Interviewer: The target is a type II toxin-antitoxin system HicB family antitoxin from Herbaspirillum.

Target sequence: MELLLAIQKDENSVFGVTVPAIEGCFSWGDTLEEAVKNARDAIEMHLDATLEIGGEIGIANVELDEVKRNFENAHFVFIEIDDRKVDRSPERINISVPRFVLNKIDDYVETRHESRSGFLARAALRTISEESDIDNTTHAPA

Starting minibinder: MKVFKEALEEAKKLLESGEEDFGRLMYRFRNFLIRKAKEYKLSKREAQRFFTVMGILFPELKKQ

Co-folded model of the target and the binder:
């Protein structure tokens, strides 16, 4: 899908990015090109983090004329994002889990009225986020 | 973390300002976050995580 970016140079001598269709999605860059490149990473991280905490992905339809009123002196750029990043449709899968682990999961979710699949998705997203941070901060290549 | 506390306080201040244009609120909040990321010399990864957390939190505070 295509998303509109509103890019404005501000007091910080950088290009700040807002994504009008996604509330609270921000990034920045020192150049216009860098700001656009960083915006892709920001959108993906925002969507992943929203799902991790059980929030709703809200992607609004925005009109360019409406956005121009709200973002004065902005550069407007359309970018393409993978539809799979915004698709909340469940996919049925078959998995094998050690019985004692499954029992722990079932005991946990039953007392909280949470689904087994909901728990697994939330835990997986949390783990992926934490390992991504470790790979980028603690294991810098030479 | 001090930078998150400062951002939370700024979010509350912006929401109490009486500005009802959400786009303008987000613009001001984004500029504040960028300024703090530079002030605290956050790495690219740290800054983006900071923006993401506060960007998700800000609309939720507005709903209250």
């Amino acid at each position: 899908m295509e998303l509109l970016l509103a890019i404005q140079k501000d007091e910080n001598s950088v290009f700040g990015v807002t994504v009008p269709a996604i509330e609270g999605c921000f990034s920045w860059g020192d150049t216009l090109e860098e700001a656009v490149k960083n915006a892709r990473d920001a959108i993906e991280m925002h969507l992943d983090a929203t799902l991790e905490i059980g929030g709703e992905i809200g992607i609004a339809n925005v009109e360019l004329d409406e956005v121009k009123r709200n973002f004065e002196n902005a550069h407007f750029v359309f970018i393409e994002i993978d539809d799979r990043k915004v698709d909340r449709s469940p996919e049925r899968i078959n998995i094998s889990v050690p019985r004692f682990v499954l029992n722990k999961i079932d005991d946990y979710v039953e007392t909280r009225h949470e689904s087994r699949s909901g728990f697994l998705a939330r835990a997986a997203l949390r783990t992926i986020s934490e390992e991504s941070d470790i790979d980028n901060t603690t294991h810098a290549p030479a | 973390m001090k930078v998150f506390k400062e951002a939370l306080e700024e979010a509350k201040k912006l929401l109490e300002s009486g500005e009802e244009d959400f786009g303008r609120l987000m613009y001001r909040f984004r500029n504040f976050l960028i300024r703090k990321a530079k002030e605290y010399k956050l790495s690219k990864r740290e800054a983006q995580r900071f923006f993401t957390v506060m960007g998700i939190l800000f609309p939720e505070l507005k709903k209250q």

Designer: Every structure and binding outcome here is a computational prediction, with no assay behind it.

Interviewer: The first mutant is D21E. What does the binder's D21 touch?

Designer: It sits in a loop and grazes the target's N70. The substitution is expected to make no real difference. Glutamate grazes the same residue, so its extra reach apparently finds no partner. The starting design remains the reference.

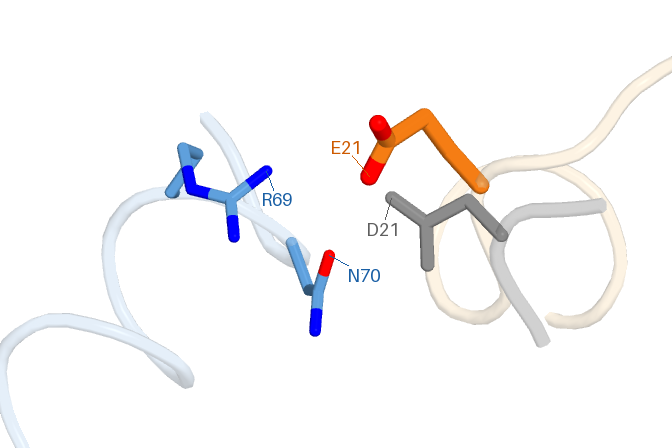
D21E beside target residues R69 and N70, with the old side chain gray, the new one orange and the target's residues blue. Here and below, any dashes link polar atoms that lie close in one sampled model; the discussion ignores those that don't recur across predictions.

Interviewer: What about R24Y, in the binder's second helix?

Designer: R24 has no lasting contact with the target in this model. Predicted binding holds level, and we leave the substitution behind. Tyrosine finds no partner either, which probably explains the indifference, although the binder's M26 picks up contact with target E23.

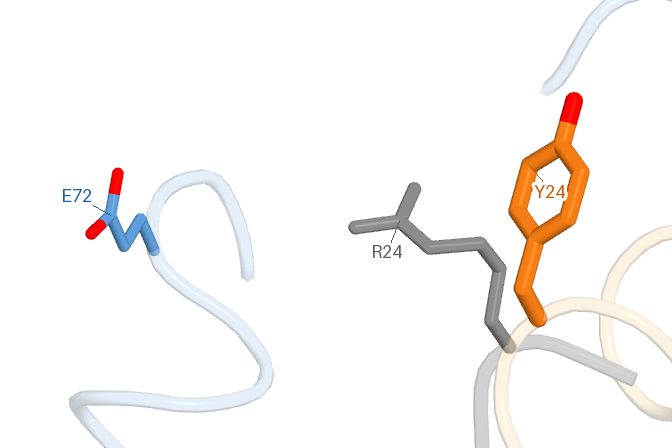
R24Y shown with target residue E72.

Interviewer: How does F51Y fare together with I56M?

Designer: Both are in the binder's third helix. F51 lies against target F26, S27 and W28, and I56 against target A49. The pair is expected to hurt badly and is dropped. No reliable bound arrangement emerges, so there are no new contacts to read. Tyrosine's hydroxyl may crowd a largely nonpolar site, or methionine may fit poorly, but we can't separate the two.

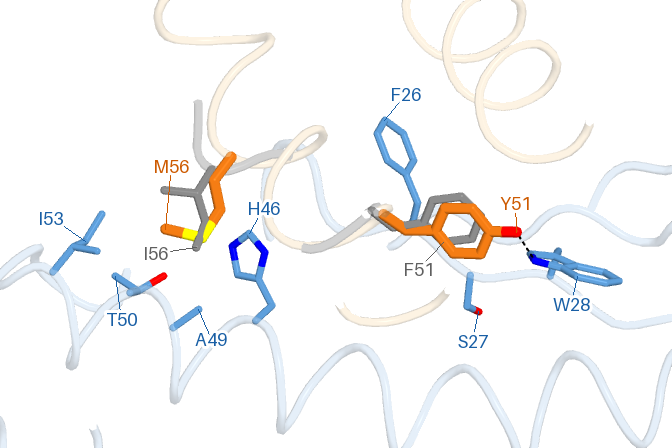
F51Y and I56M with target residues including F26, S27, W28 and A49.

Interviewer: And V3I?

Designer: V3, in the binder's first helix, doesn't engage the target. This one is expected to be neutral, so valine stays. Isoleucine is also out of reach, and an extra methyl group there probably matters little.

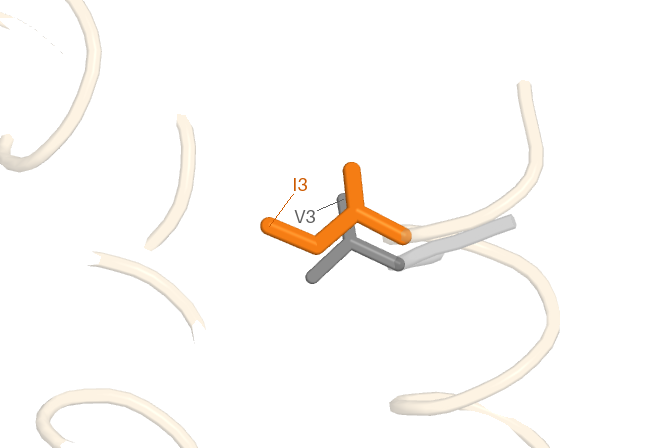
V3I, with no target residue near enough to draw.

Interviewer: What happens with R49Y?

Designer: The binder's R49, in the third helix, forms a salt bridge with target D133. The mutant is expected to bind about as well, and the reference stands. Tyrosine gives up the bridge and only brushes target M45, suggesting that this charge pair contributes little.

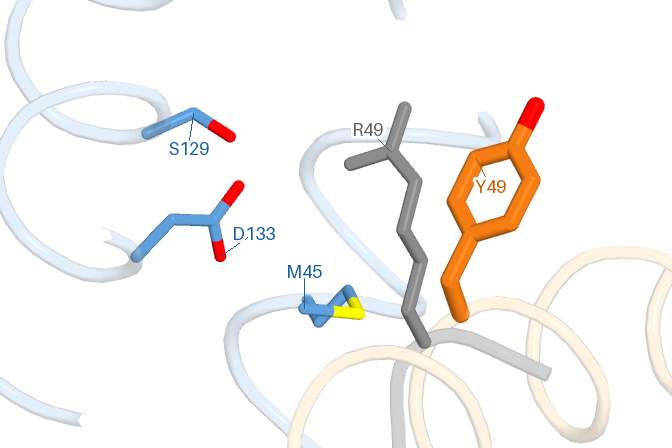
R49Y with target residues M45, S129 and D133.

Interviewer: Take Y27R with P59V.

Designer: Y27, in the binder's second helix, rests on target Q8, and P59, in the third, on target E23. Together the substitutions are expected to help, and this mutant becomes the reference.

R27 keeps the Q8 contact, hydrogen-bonds to the backbone of target K9 and forms a salt bridge with target D10. The binder's R30 also pairs with D10, while its N31 and I34 lose contact with target N12. V59 still meets E23. Positive charge around D10 is a plausible reason, but replacing proline could also steady the helix, so neither substitution gets sole credit.

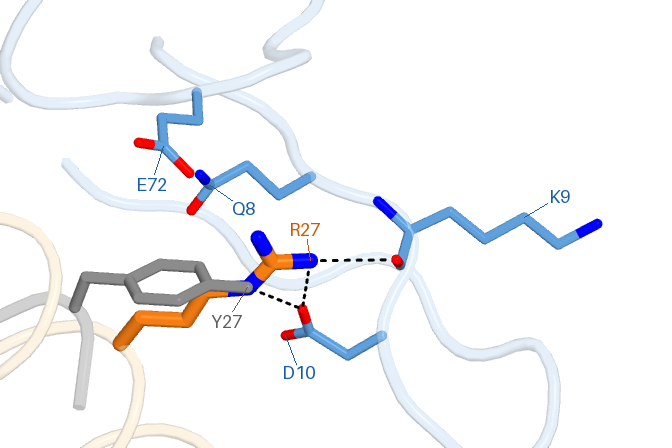
Y27R with target residues Q8, K9, D10 and E72.

Interviewer: What does L57R do?

Designer: L57 is in the binder's third helix but makes no consistent target contact. Binding is expected to stay much the same, and we keep leucine. Arginine doesn't engage the target either, so its charge presumably has nothing to pair with.

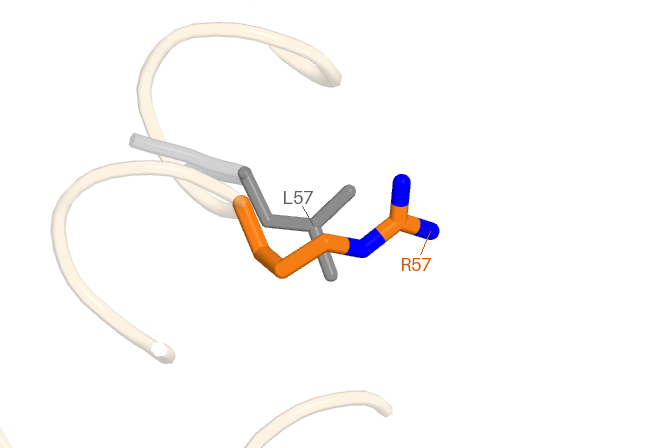
L57R, with no target residue within drawing range.

Interviewer: How about F22D?

Designer: In the reference, F22 of the binder's second helix only skims target E23. Aspartate is expected to help, and we carry it forward.

The contacts don't explain this. D22 sits near E23, negative beside negative, which would normally be unfavorable. The binder's M26 gains contact with E23, but that also happens with R24Y, to no predicted benefit. Removing an underused hydrophobic ring might matter, as might the way aspartate stabilizes the start of a helix, but both are guesses.

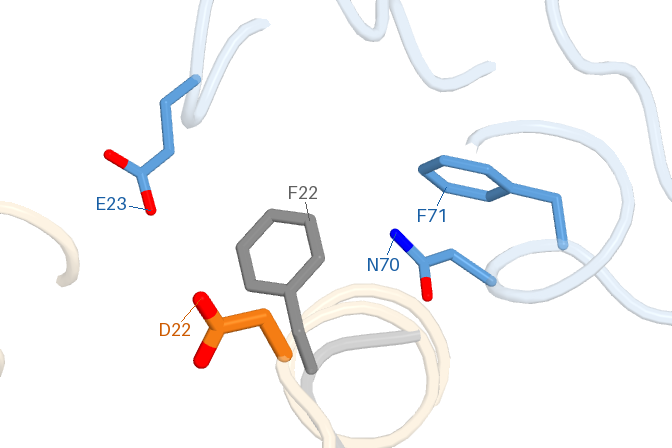
F22D with target residues E23, N70 and F71.

Interviewer: What about F51L on its own?

Designer: The binder's F51 covers the target strand bearing F26, S27 and W28. This substitution is expected to help, making the mutant our new reference.

Leucine covers the same residues. Elsewhere, the binder's N31 gains a hydrogen bond to target D10 and its K38 a salt bridge to target D30, while its F29 leaves target F26. A smaller side chain that is still nonpolar probably lets the helices settle more comfortably against the strand.

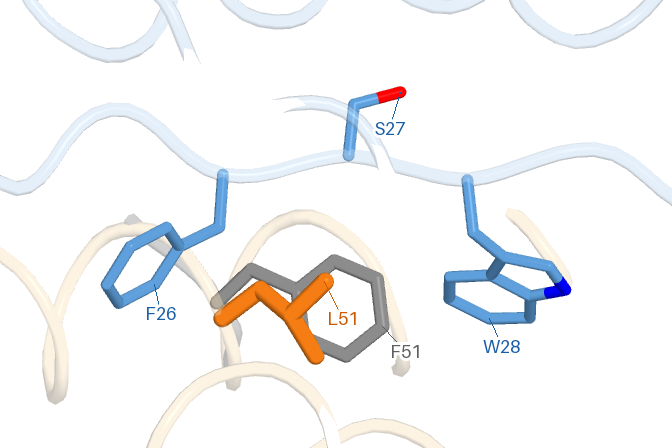
F51L with target residues F26, S27 and W28.

Interviewer: Suppose G23L and R27L come together.

Designer: Both lie in the binder's second helix. G23 makes glancing contact with target N70, while R27 leans on target Q8 and pairs with target D10. No net change is expected, and neither is kept.

L23 nestles against target N70 and F71. L27 loses the salt bridge and only brushes target Q8, T18 and F71. New packing might offset the lost charge pair, or both might matter little.

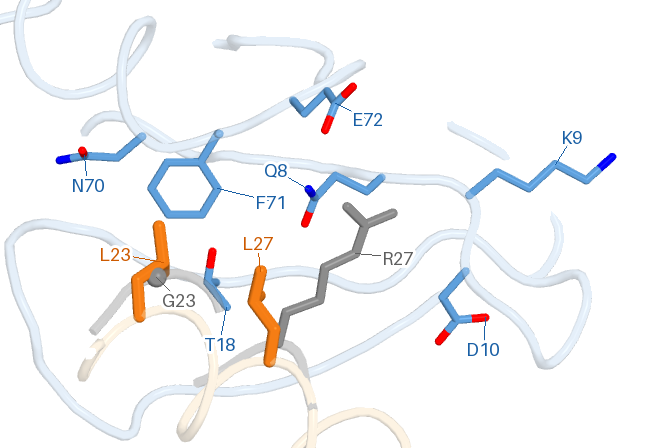
G23L and R27L with target residues including Q8, D10, N70 and F71.

Interviewer: And K44R?

Designer: K44, in the binder's third helix, hydrogen-bonds to target N38. The expected effect is negligible, so lysine stays. Arginine hydrogen-bonds to target S27 and the backbone of W28, and lies against W28 and N38. The added contacts may merely repay the cost of pulling these polar groups away from water.

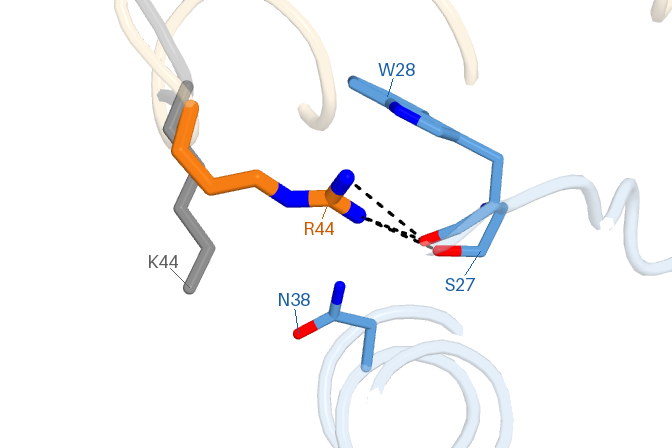
K44R with target residues S27, W28 and N38.

Interviewer: What follows from N31D with L51F?

Designer: N31, in the binder's second helix, touches and hydrogen-bonds to target D10, and L51 rests on target F26, S27 and W28. This combination is expected to hurt, so the reference holds.

D31 puts a negative charge beside D10, and the salt bridges from binder R27 to target D10 and binder K38 to target D30 disappear. F51 touches the same residues as leucine. Repulsion is plausible, but restoring phenylalanine undoes an earlier predicted gain, so we can't assign the loss to N31D.

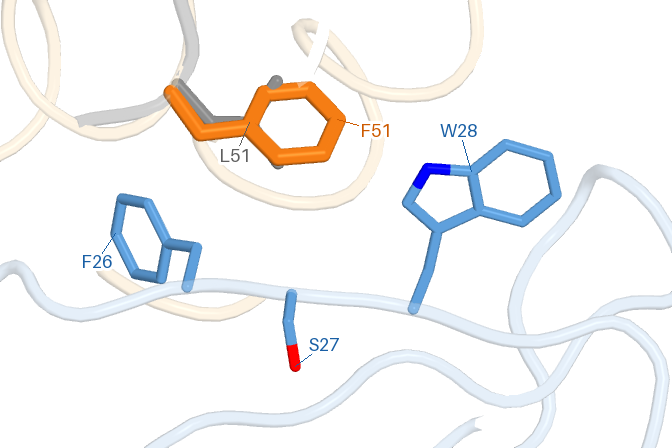
L51F with target residues F26, S27 and W28.

Interviewer: How does K38M come out?

Designer: K38, in the binder's second helix, has that salt bridge to target D30. Methionine is expected neither to help nor to hurt, and isn't adopted. It just grazes target V14, while the binder's A37 meets target W28. The bridge looks dispensable.

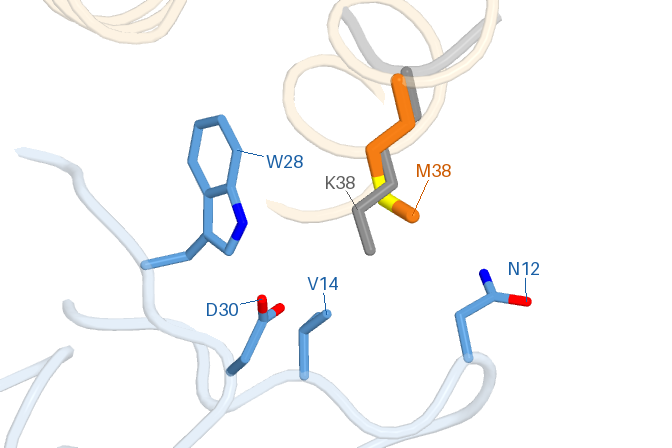
K38M with target residues N12, V14, W28 and D30.

Interviewer: And reversing the charge, with K38E?

Designer: We start again from the binder's lysine paired with target D30. Predicted binding is essentially unchanged, and K38 remains. Glutamate also just grazes target V14, and the binder's R27 gains a hydrogen bond to the backbone of target E72. Since positive, neutral and negative side chains fare alike, position 38 is probably exposed enough for its charge to matter little.

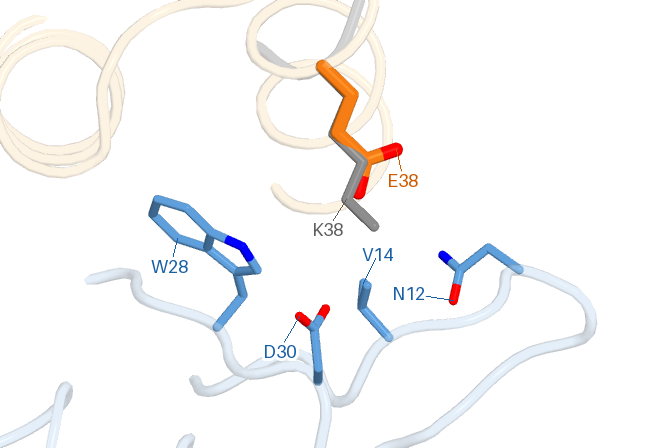
K38E with target residues N12, V14, W28 and D30.

Interviewer: What of M26Y with I56T?

Designer: M26, in the binder's second helix, lies against target E23 and F26, and I56 against target H46 and A49. The two together are expected to hurt, and both are discarded.

Y26 keeps methionine's partners, but T56 only skims target G24, H46, A49, T50 and I53. The binder's K62 also loses a salt bridge to target E23. Smaller, more polar threonine probably covers that helical surface less well, though the tyrosine could share the blame.

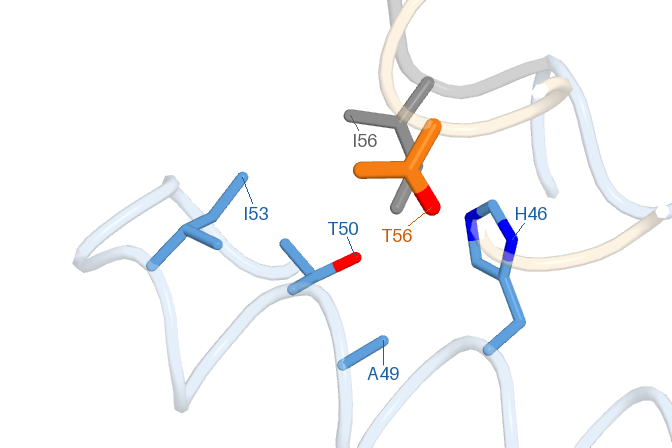
I56T with target residues H46, A49, T50 and I53.

Interviewer: What does I34V change?

Designer: I34, in the binder's second helix, touches target V14 and W28. The mutant is expected to match the reference, which we retain. Valine loses V14 but holds W28, suggesting that a shorter nonpolar side chain suffices if it reaches the tryptophan.

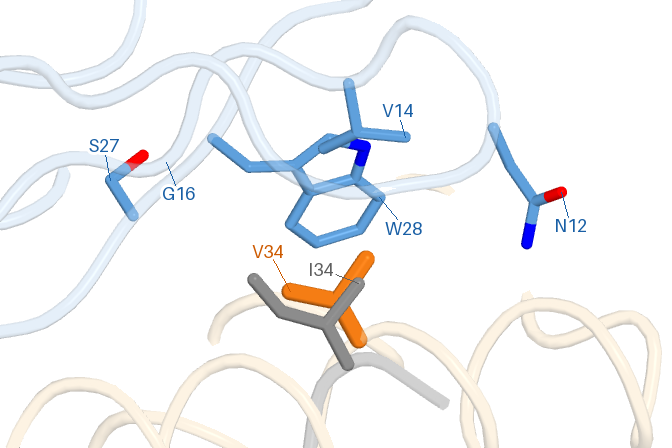
I34V with target residues including V14 and W28.

Interviewer: And D21Y with R30K?

Designer: The binder's loop residue D21 grazes target N70. Its R30, in the second helix, hydrogen-bonds to target Q8 and T18, pairs with D10, and lies across G16, V17 and F26. Little change is expected overall, and neither substitution is taken up.

Y21 touches and hydrogen-bonds to target E23. K30 loses Q8 and V17 but keeps arginine's other partners, while the salt bridges from binder K38 and K62 vanish. A long, positive side chain may be enough at 30, although the tyrosine could be masking a cost.

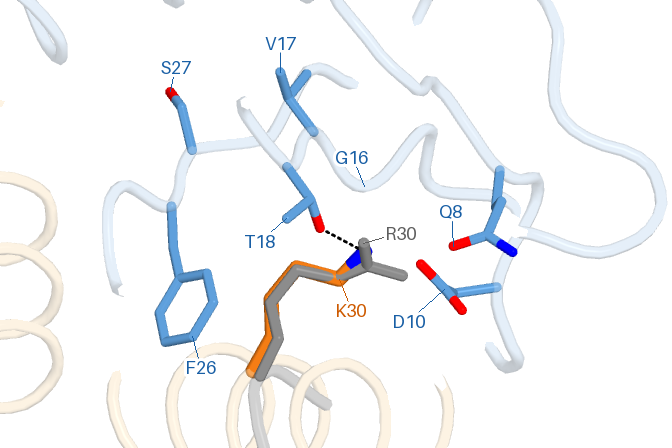
R30K with target residues including Q8, D10, T18 and F26.

Interviewer: Which design comes out best overall?

Designer: The one carrying F22D, Y27R, F51L and P59V, which is expected to bind far better than the start, with a confidently modelled interface.

Its sequence is: MKVFKEALEEAKKLLESGEEDDGRLMRRFRNFLIRKAKEYKLSKREAQRFLTVMGILFVELKKQ

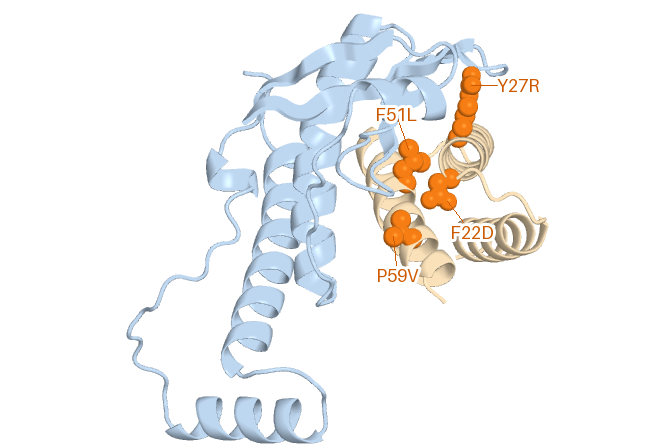
The final complex, with the target pale blue, the binder pale orange and the side chains that differ from the start as orange spheres.

Interviewer: So what does this target want from a binder?

Designer: The predictions favor nonpolar cover for the target strand from F26 to W28, supplied by the binder's M26, L33, I34, A47 and L51. Leucine is preferred to phenylalanine at 51, and valine is tolerated at 34. The binder's Q48, T52 and I56 extend the interface over the target helix from A42 to A49. Isoleucine is the safest choice at 56, though its alternatives appear only in paired substitutions.

Around target Q8, D10 and T18, the favored design offers positive charges and hydrogen-bond donors through R27, R30 and N31. R27 arrives together with V59, which meets target E23, and their shares of the predicted gain are unresolved. At binder position 22, aspartate is favored over phenylalanine for unclear reasons.

The combinations the predictions disfavor are F51Y with I56M above all, then M26Y with I56T and N31D with L51F. They give little reason to optimize the salt bridges at binder positions 38 and 49, or to alter 3 and 57, which don't engage the target.